A tyrosine near the end of the target's chain offered a binder both a backbone to pair with and a ring to lean on. It belonged to a long-chain-fatty-acid--CoA ligase from Strongyloidea, and the binder was a nanobody. All structures and binding effects here were computed, not measured.

The target, possibly a single domain of the enzyme: MSYREVEAKVSVVAAGLKDLATGDEPKVVIFAETRAHWLITALACFRANIPIVTVYATLGEDAIAHAIDETGSSILVTSSELLVKVVNLGKRCASLHTLVYFPKVDKAAPEPDLTQFQYVYIT

The starting nanobody, numbered sequentially rather than by an antibody scheme: EVQLVESGGGLVQPGGSLRLSCTASGMIFKLKAMGWYRQAPGNQRELAATITNKGTTTYADSVKGRFTISRDKNTVYLQMNSLKPEDTAVYYCHLESGHFRHGTLDYWGQGTQVTVSS

Structure prediction before any mutation:
Amino acid sequence: MSYREVEAKVSVVAAGLKDLATGDEPKVVIFAETRAHWLITALACFRANIPIVTVYATLGEDAIAHAIDETGSSILVTSSELLVKVVNLGKRCASLHTLVYFPKVDKAAPEPDLTQFQYVYIT
Amino acid sequence: EVQLVESGGGLVQPGGSLRLSCTASGMIFKLKAMGWYRQAPGNQRELAATITNKGTTTYADSVKGRFTISRDKNTVYLQMNSLKPEDTAVYYCHLESGHFRHGTLDYWGQGTQVTVSS
């Protein structure tokens, strides 16, 4: 991925996150493996002046729920591979209503039902 | 903002084949469907083929059995076999998405020319 491709993705994601981030003091929780889209998401949040909370991809549902509840975040950004770990958080975390997810590296990764969420795919 | 980039158009002999592809980029809110429309000179733009997020396909009667649509996430393909002069048109990629605030959003590509001629 070229630096021009990264810049273009950061700009598009920043505009999209700004559109999604409504209300007072919006925050984004990122629960994903450290790779290109993780960095693109972080840079987009910085550009849009959206505070970011990171949760290591190896942590479990309790840690993710804690991060969401402590911050009151409505937006969770994750990878396609990790969707299965987070789909139940919509019922558990009252503030969470938007899932933003990016492409899987593992083609075999299952894709759970996301219809309870406002789901958004970052290409 | 979603952008659609098409490829695969060109000039072919009658009976030939082409494969069109179209890739969507950006942030895609609830993708509902992707498809191909075509417009021949002097005609209105018409549906050629669509595929929904659930995999349901729809074809115009004029292309059934000759065209096959398929989709892999944000990329849609149109395999066009047994091409006829009447398939000559500009083919446009289409994406339908659902935005929680703005409702149904339709995105269109710039079009790719398909010409079937001797």

That tyrosine, Tyr121, lay in a strand running alongside the binder's CDR1 loop. Binder residues Gly26, Ile28 and Lys30 paired backbones with target Thr123, Tyr121 and Tyr119, respectively, while Met27 and Phe29 reached between the strand and a neighbouring helix. From the binder's CDR3, His99 and Arg101 bonded to target Asp19, and Phe100 touched target Leu20 and Gln118. Framework Lys73 formed a salt bridge with target Glu111.

The first step made the replacements I28S and H102N, and the predicted consequence for complex formation was a large loss. Binder Ile28 had paired with target Tyr121 and rested on Thr123, whereas His102 only grazed target Asp19. The variant could not be placed reliably, perhaps because serine supports a strand less well than isoleucine.

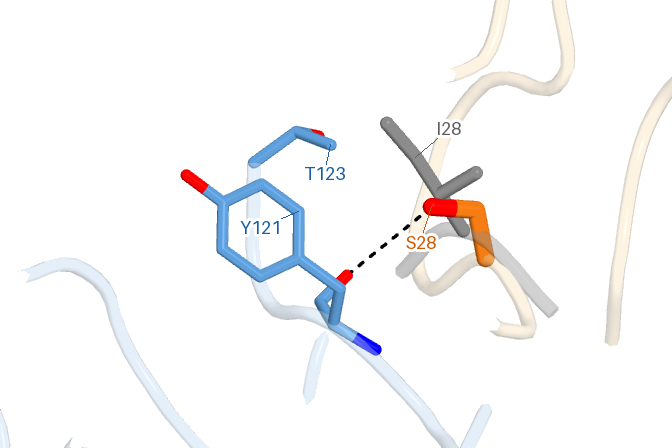
I28S near target Tyr121 and Thr123, with the old side chain gray, the new one orange and target residues blue. Here and below, any dashes link polar atoms that lie close in one sampled model; the text counts only contacts that most of the models share.

With I28L, H99Y and F100L installed, the binder was predicted to be far inferior to the parent sequence, the best design so far. These replacements altered both the strand-pairing segment and the CDR3 residues facing target Asp19, Leu20 and Gln118. No dependable structure emerged to separate their effects.

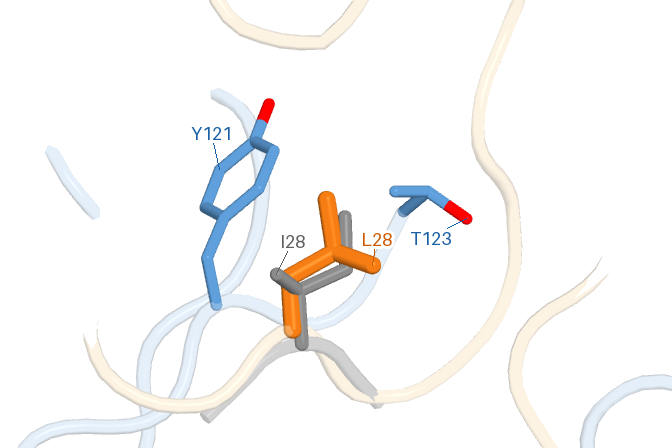
I28L beside target Tyr121 and Thr123.

When the binder carried F29L and K30H, its predicted affinity fell sharply. Leu29 still touched target Val120 but no longer reached Leu20, while His30 preserved the backbone bond to target Tyr119. Leucine may have been too small to bridge strand and helix.

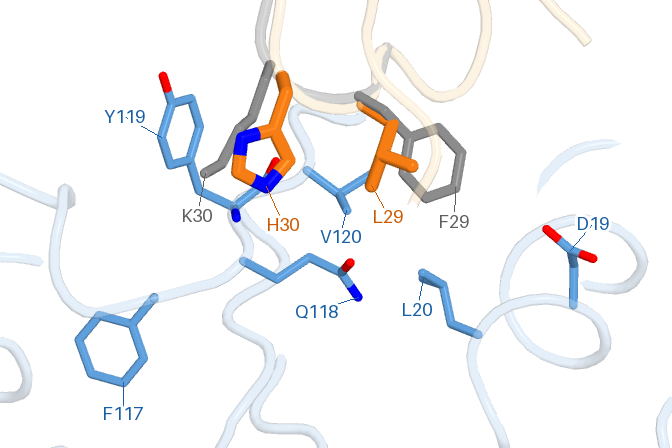
F29L and K30H with target Leu20, Gln118, Tyr119 and Val120.

Owing to G26Y, I28V and F29D, the modelled complex weakened greatly. Its geometry was uncertain, but aspartate would bring a charge to where the binder's ring had met nonpolar target Leu20 and Val120. Changing the strand partners of target Thr123 and Tyr121 may also have hurt.

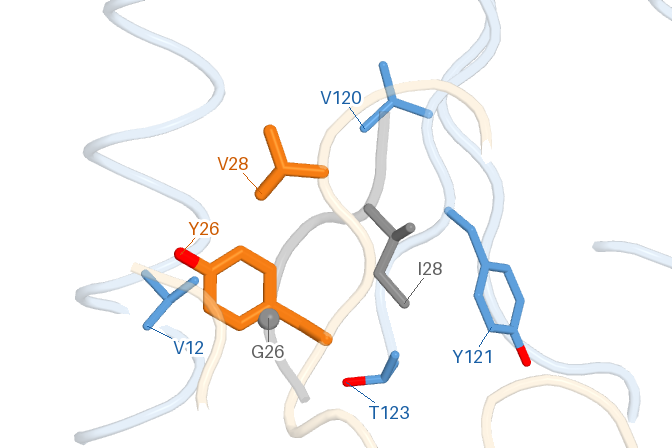
G26Y and I28V laid onto the parent's pose, near target Val12, Tyr121 and Thr123.

For F29W and H99S, the computed consequence was a loss in binding. Trp29 retained target Leu20 and Val120 and added Gln118, but Ser99 gave up the hydrogen bond to target Asp19. Binder Phe100 also left Leu20 and Gln118, possibly displaced by the larger ring.

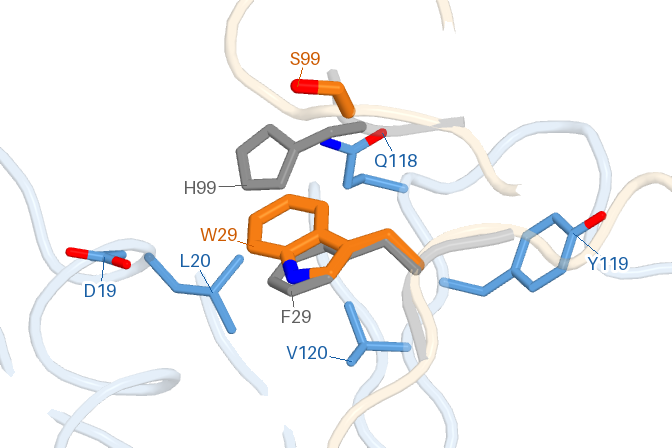
F29W and H99S with target Asp19, Leu20, Gln118 and Val120.

With G26A and F29Q in place, the nanobody was modelled as a much poorer binder. Ala26 kept its bonds to target Thr123 and picked up Val12, which binder Met27 lost. Gln29 held target Val120 but not Leu20, suggesting that a polar amide was a poor substitute for the ring.

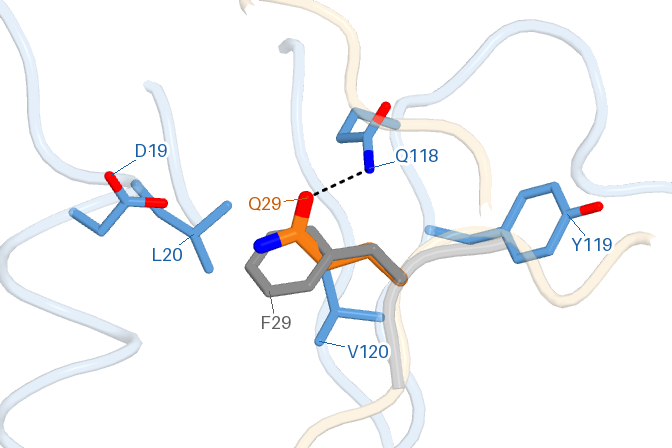
F29Q near target Leu20, Gln118 and Val120.

Once the binder carried M27F, L31I and F100D, its predicted affinity rose, and this became the parent sequence. Phe27 gave up target Val12 but added Leu17, Leu20 and Val100, apparently filling the hydrophobic groove more fully. Binder Asp100 lost the packing on target Leu20 but hydrogen-bonded to His97 and Gln118, a plausible match for that polar edge. Ile31, like the leucine before it, made no lasting contact. No single replacement could claim the gain.

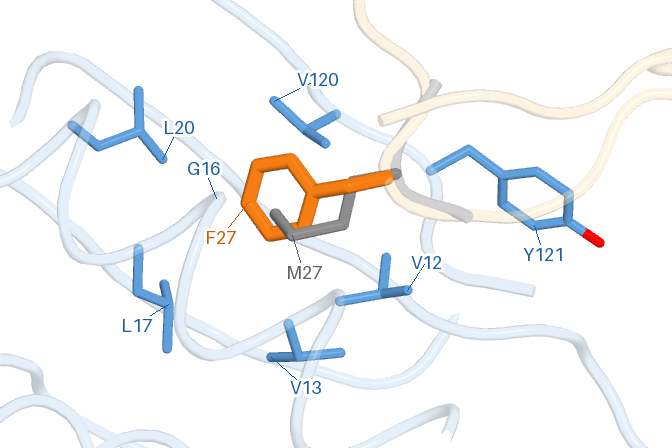
M27F among target Val13, Gly16, Leu17, Leu20 and Val120.

Through F27I and F29K, the predicted complex became far weaker. Both binder rings had rested on target Leu20 and Val120, and without them no convincing arrangement was found. Isoleucine probably underfilled the groove, while lysine brought charge to a greasy surface.

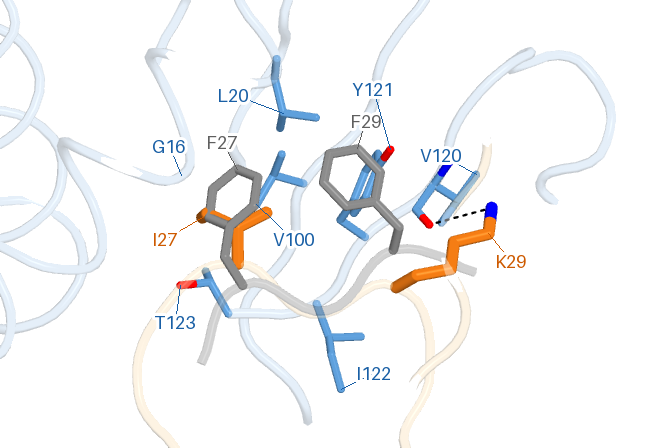
F27I and F29K with target Gly16, Leu20, Val120 and Ile122.

The next step tried F29Y and H102V, and the predicted consequence was a gain in binding, so both were carried forward. Tyr29 kept target Leu20 and Val120 while releasing Gln118. Val102 merely brushed target Asp19, and the hydrogen bonds to it from binder positions 99 and 102 disappeared. Meanwhile, binder Lys30 gained bonds to the backbone of target Thr115 and Phe117, so the benefit may have been indirect.

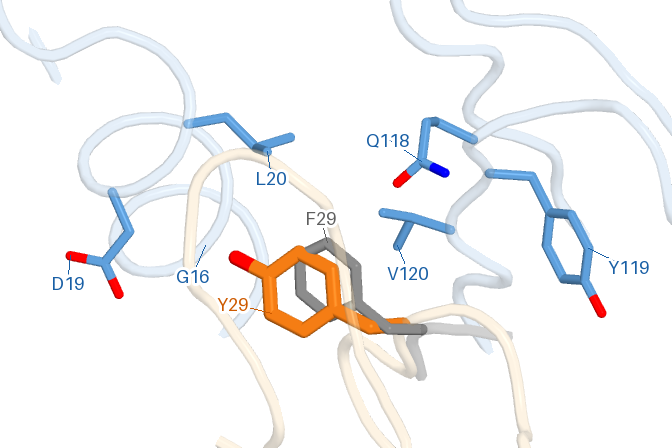
F29Y near target Asp19, Leu20, Gln118 and Val120.

With F27S and Y29F installed, the binder was expected to be far inferior, and it found no well-defined position. Phenylalanine had served at binder position 29 before, so suspicion fell on Ser27, too small and polar to replace a ring spanning target Val13, Leu17 and Ile122.

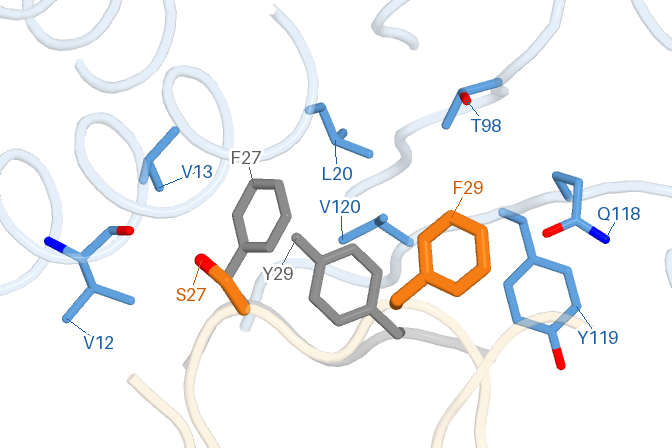
F27S and Y29F laid onto the parent's pose, near target Val13, Leu20 and Val120.

When the binder bore K30F and N53V, its computed affinity dropped steeply. Phe30 maintained the pairing with target Tyr119, but had no amino group to donate hydrogen bonds to the backbone of Thr115 and Phe117. That seemed the likelier cause, since position 53, in CDR2, had no stable target contact before or after.

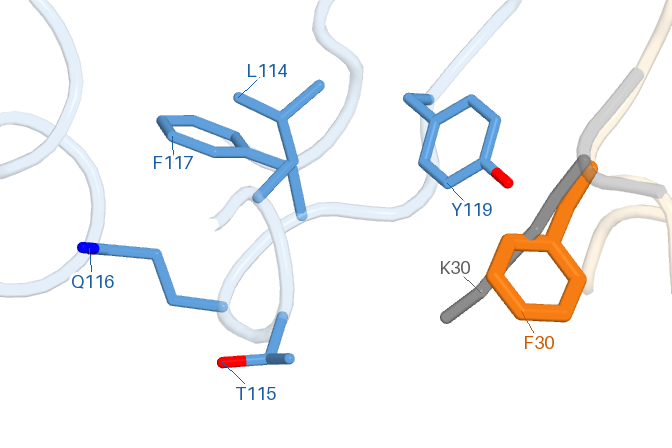
K30F beside target Thr115, Phe117 and Tyr119.

Owing to Y29W and H99Q, the modelled complex weakened severely. Trp29 added target Thr98, and Gln99 traded histidine's contacts with target Leu20 and Thr98 for bonds to the Phe117 and Tyr119 backbone. However, binder Phe27, Ile28 and Lys30 all lost contacts, hinting again that tryptophan fitted at its neighbours' expense.

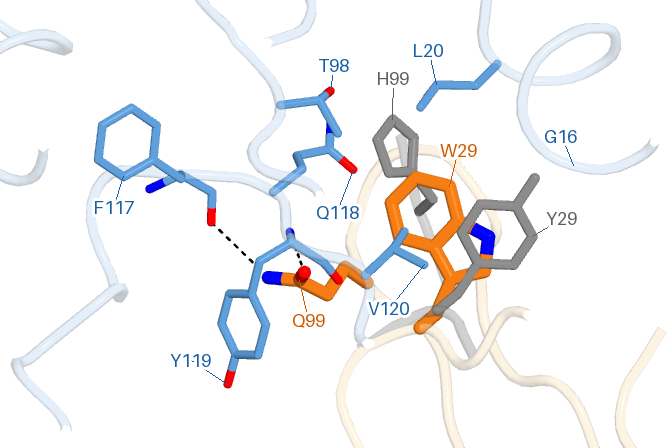
Y29W and H99Q with target Leu20, Thr98, Phe117 and Tyr119.

Y29F, K30L and V102I came next, and their predicted consequence was a large loss in binding. No trustworthy placement resulted. Binder Val102 had hardly met the target, but leucine could not reproduce Lys30's side-chain bonds to the target loop, a plausible cost.

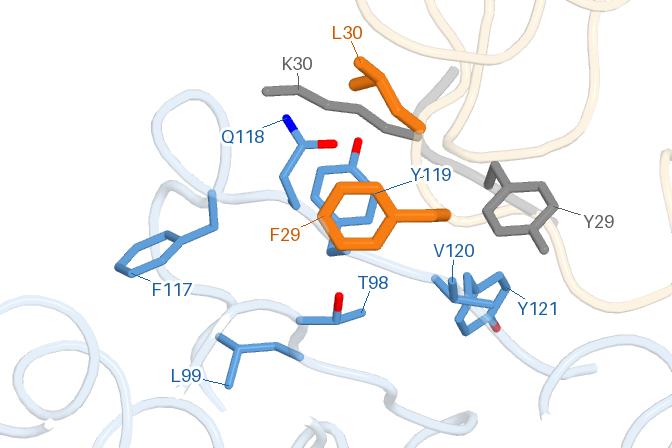
Y29F and K30L laid onto the parent's pose, near target Phe117, Tyr119 and Val120.

With Y29F, K30G and D100L in place, the design was predicted to bind far worse, and its position was unresolved. Glycine removed the side chain reaching target Thr115 and Phe117 and may have loosened CDR1, while leucine lacked aspartate's means of hydrogen-bonding to target Gln118.

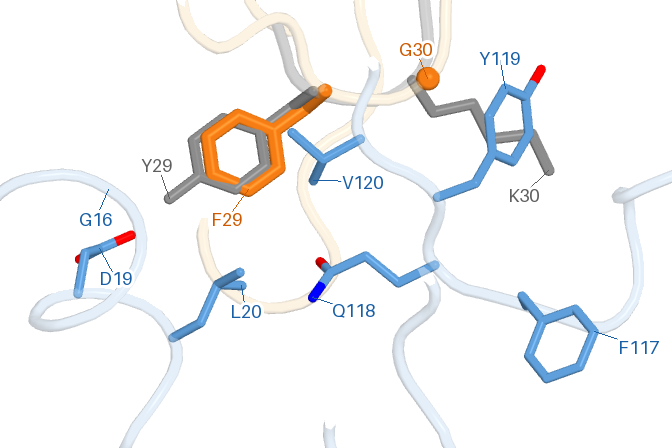
Y29F and K30G with target Leu20, Phe117, Tyr119 and Val120.

When the binder carried F27L and I28L, its expected affinity plunged. Leu27 touched only target Gly16 and Leu17, losing the strand side of the groove, and Leu28 no longer paired with target Tyr121. Binder Lys30 also lost its loop bonds, as though CDR1 had begun peeling away.

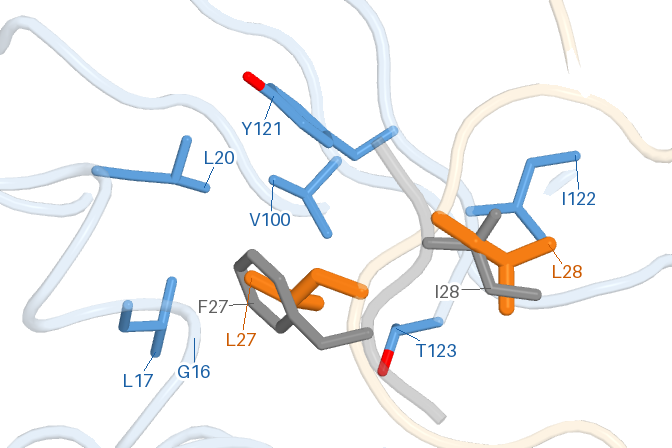
F27L and I28L with target Gly16, Leu17, Tyr121 and Ile122.

As a result of G26A, F27W and R101T, the computed complex grew much weaker. Trp27 kept the groove contacts and added target Val100, but Ala26 lost a bond to target Thr123, and Thr101 abandoned target Leu20 and His97. Binder Lys30 released the target loop too, so a filled groove was apparently not enough.

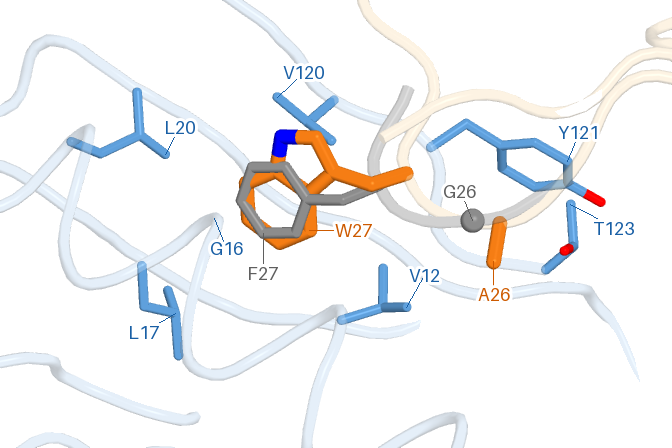
F27W and G26A with target Val12, Leu17, Leu20 and Thr123.

For F27M and I28F, the predicted consequence was a heavy loss in binding, with no credible docked structure. Methionine had reached less of the groove in the starting design, and phenylalanine may have fitted less well than isoleucine against target Tyr121.

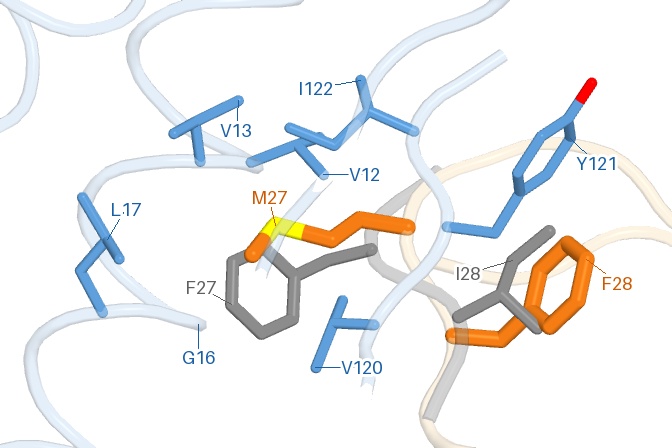
F27M and I28F with target Val13, Leu17, Tyr121 and Ile122.

The best design overall carried M27F, F29Y, L31I, F100D and H102V, and was predicted to bind far better than the start, through a confidently modelled interface: EVQLVESGGGLVQPGGSLRLSCTASGFIYKIKAMGWYRQAPGNQRELAATITNKGTTTYADSVKGRFTISRDKNTVYLQMNSLKPEDTAVYYCHLESGHDRVGTLDYWGQGTQVTVSS

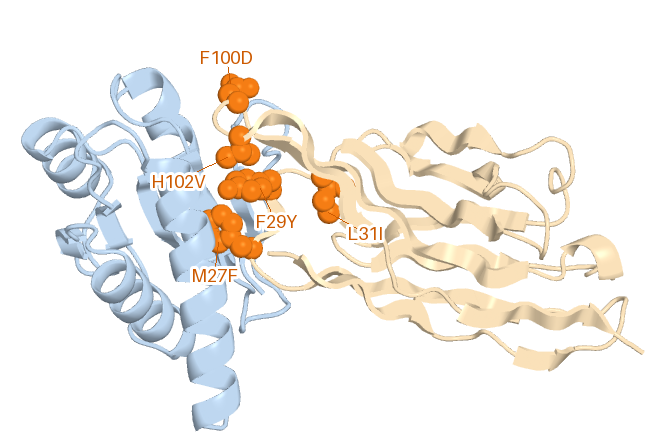
The final complex, with the target pale blue, the binder pale orange and side chains that differ from the start as orange spheres.

The predictions favored a binder whose CDR1 paired with the backbone of target Tyr119, Tyr121 and Thr123. In that loop they preferred glycine at 26, phenylalanine at 27 for the hydrophobic groove, beta-branched isoleucine at 28, tyrosine at 29 across target Leu20 and Val120, and lysine at 30 to reach the backbone of target Thr115 and Phe117. In CDR3, polar His99, Asp100 and Arg101 suited the edge around target His97, Thr98 and Gln118, while framework Lys73 kept its salt bridge to target Glu111.

Because replacements always came in groups, each preference remained an inference. Still, the predictions argued against smaller side chains or tryptophan at binder position 27, any tested departure from Ile28, non-aromatic residues or tryptophan at 29, and giving up Lys30.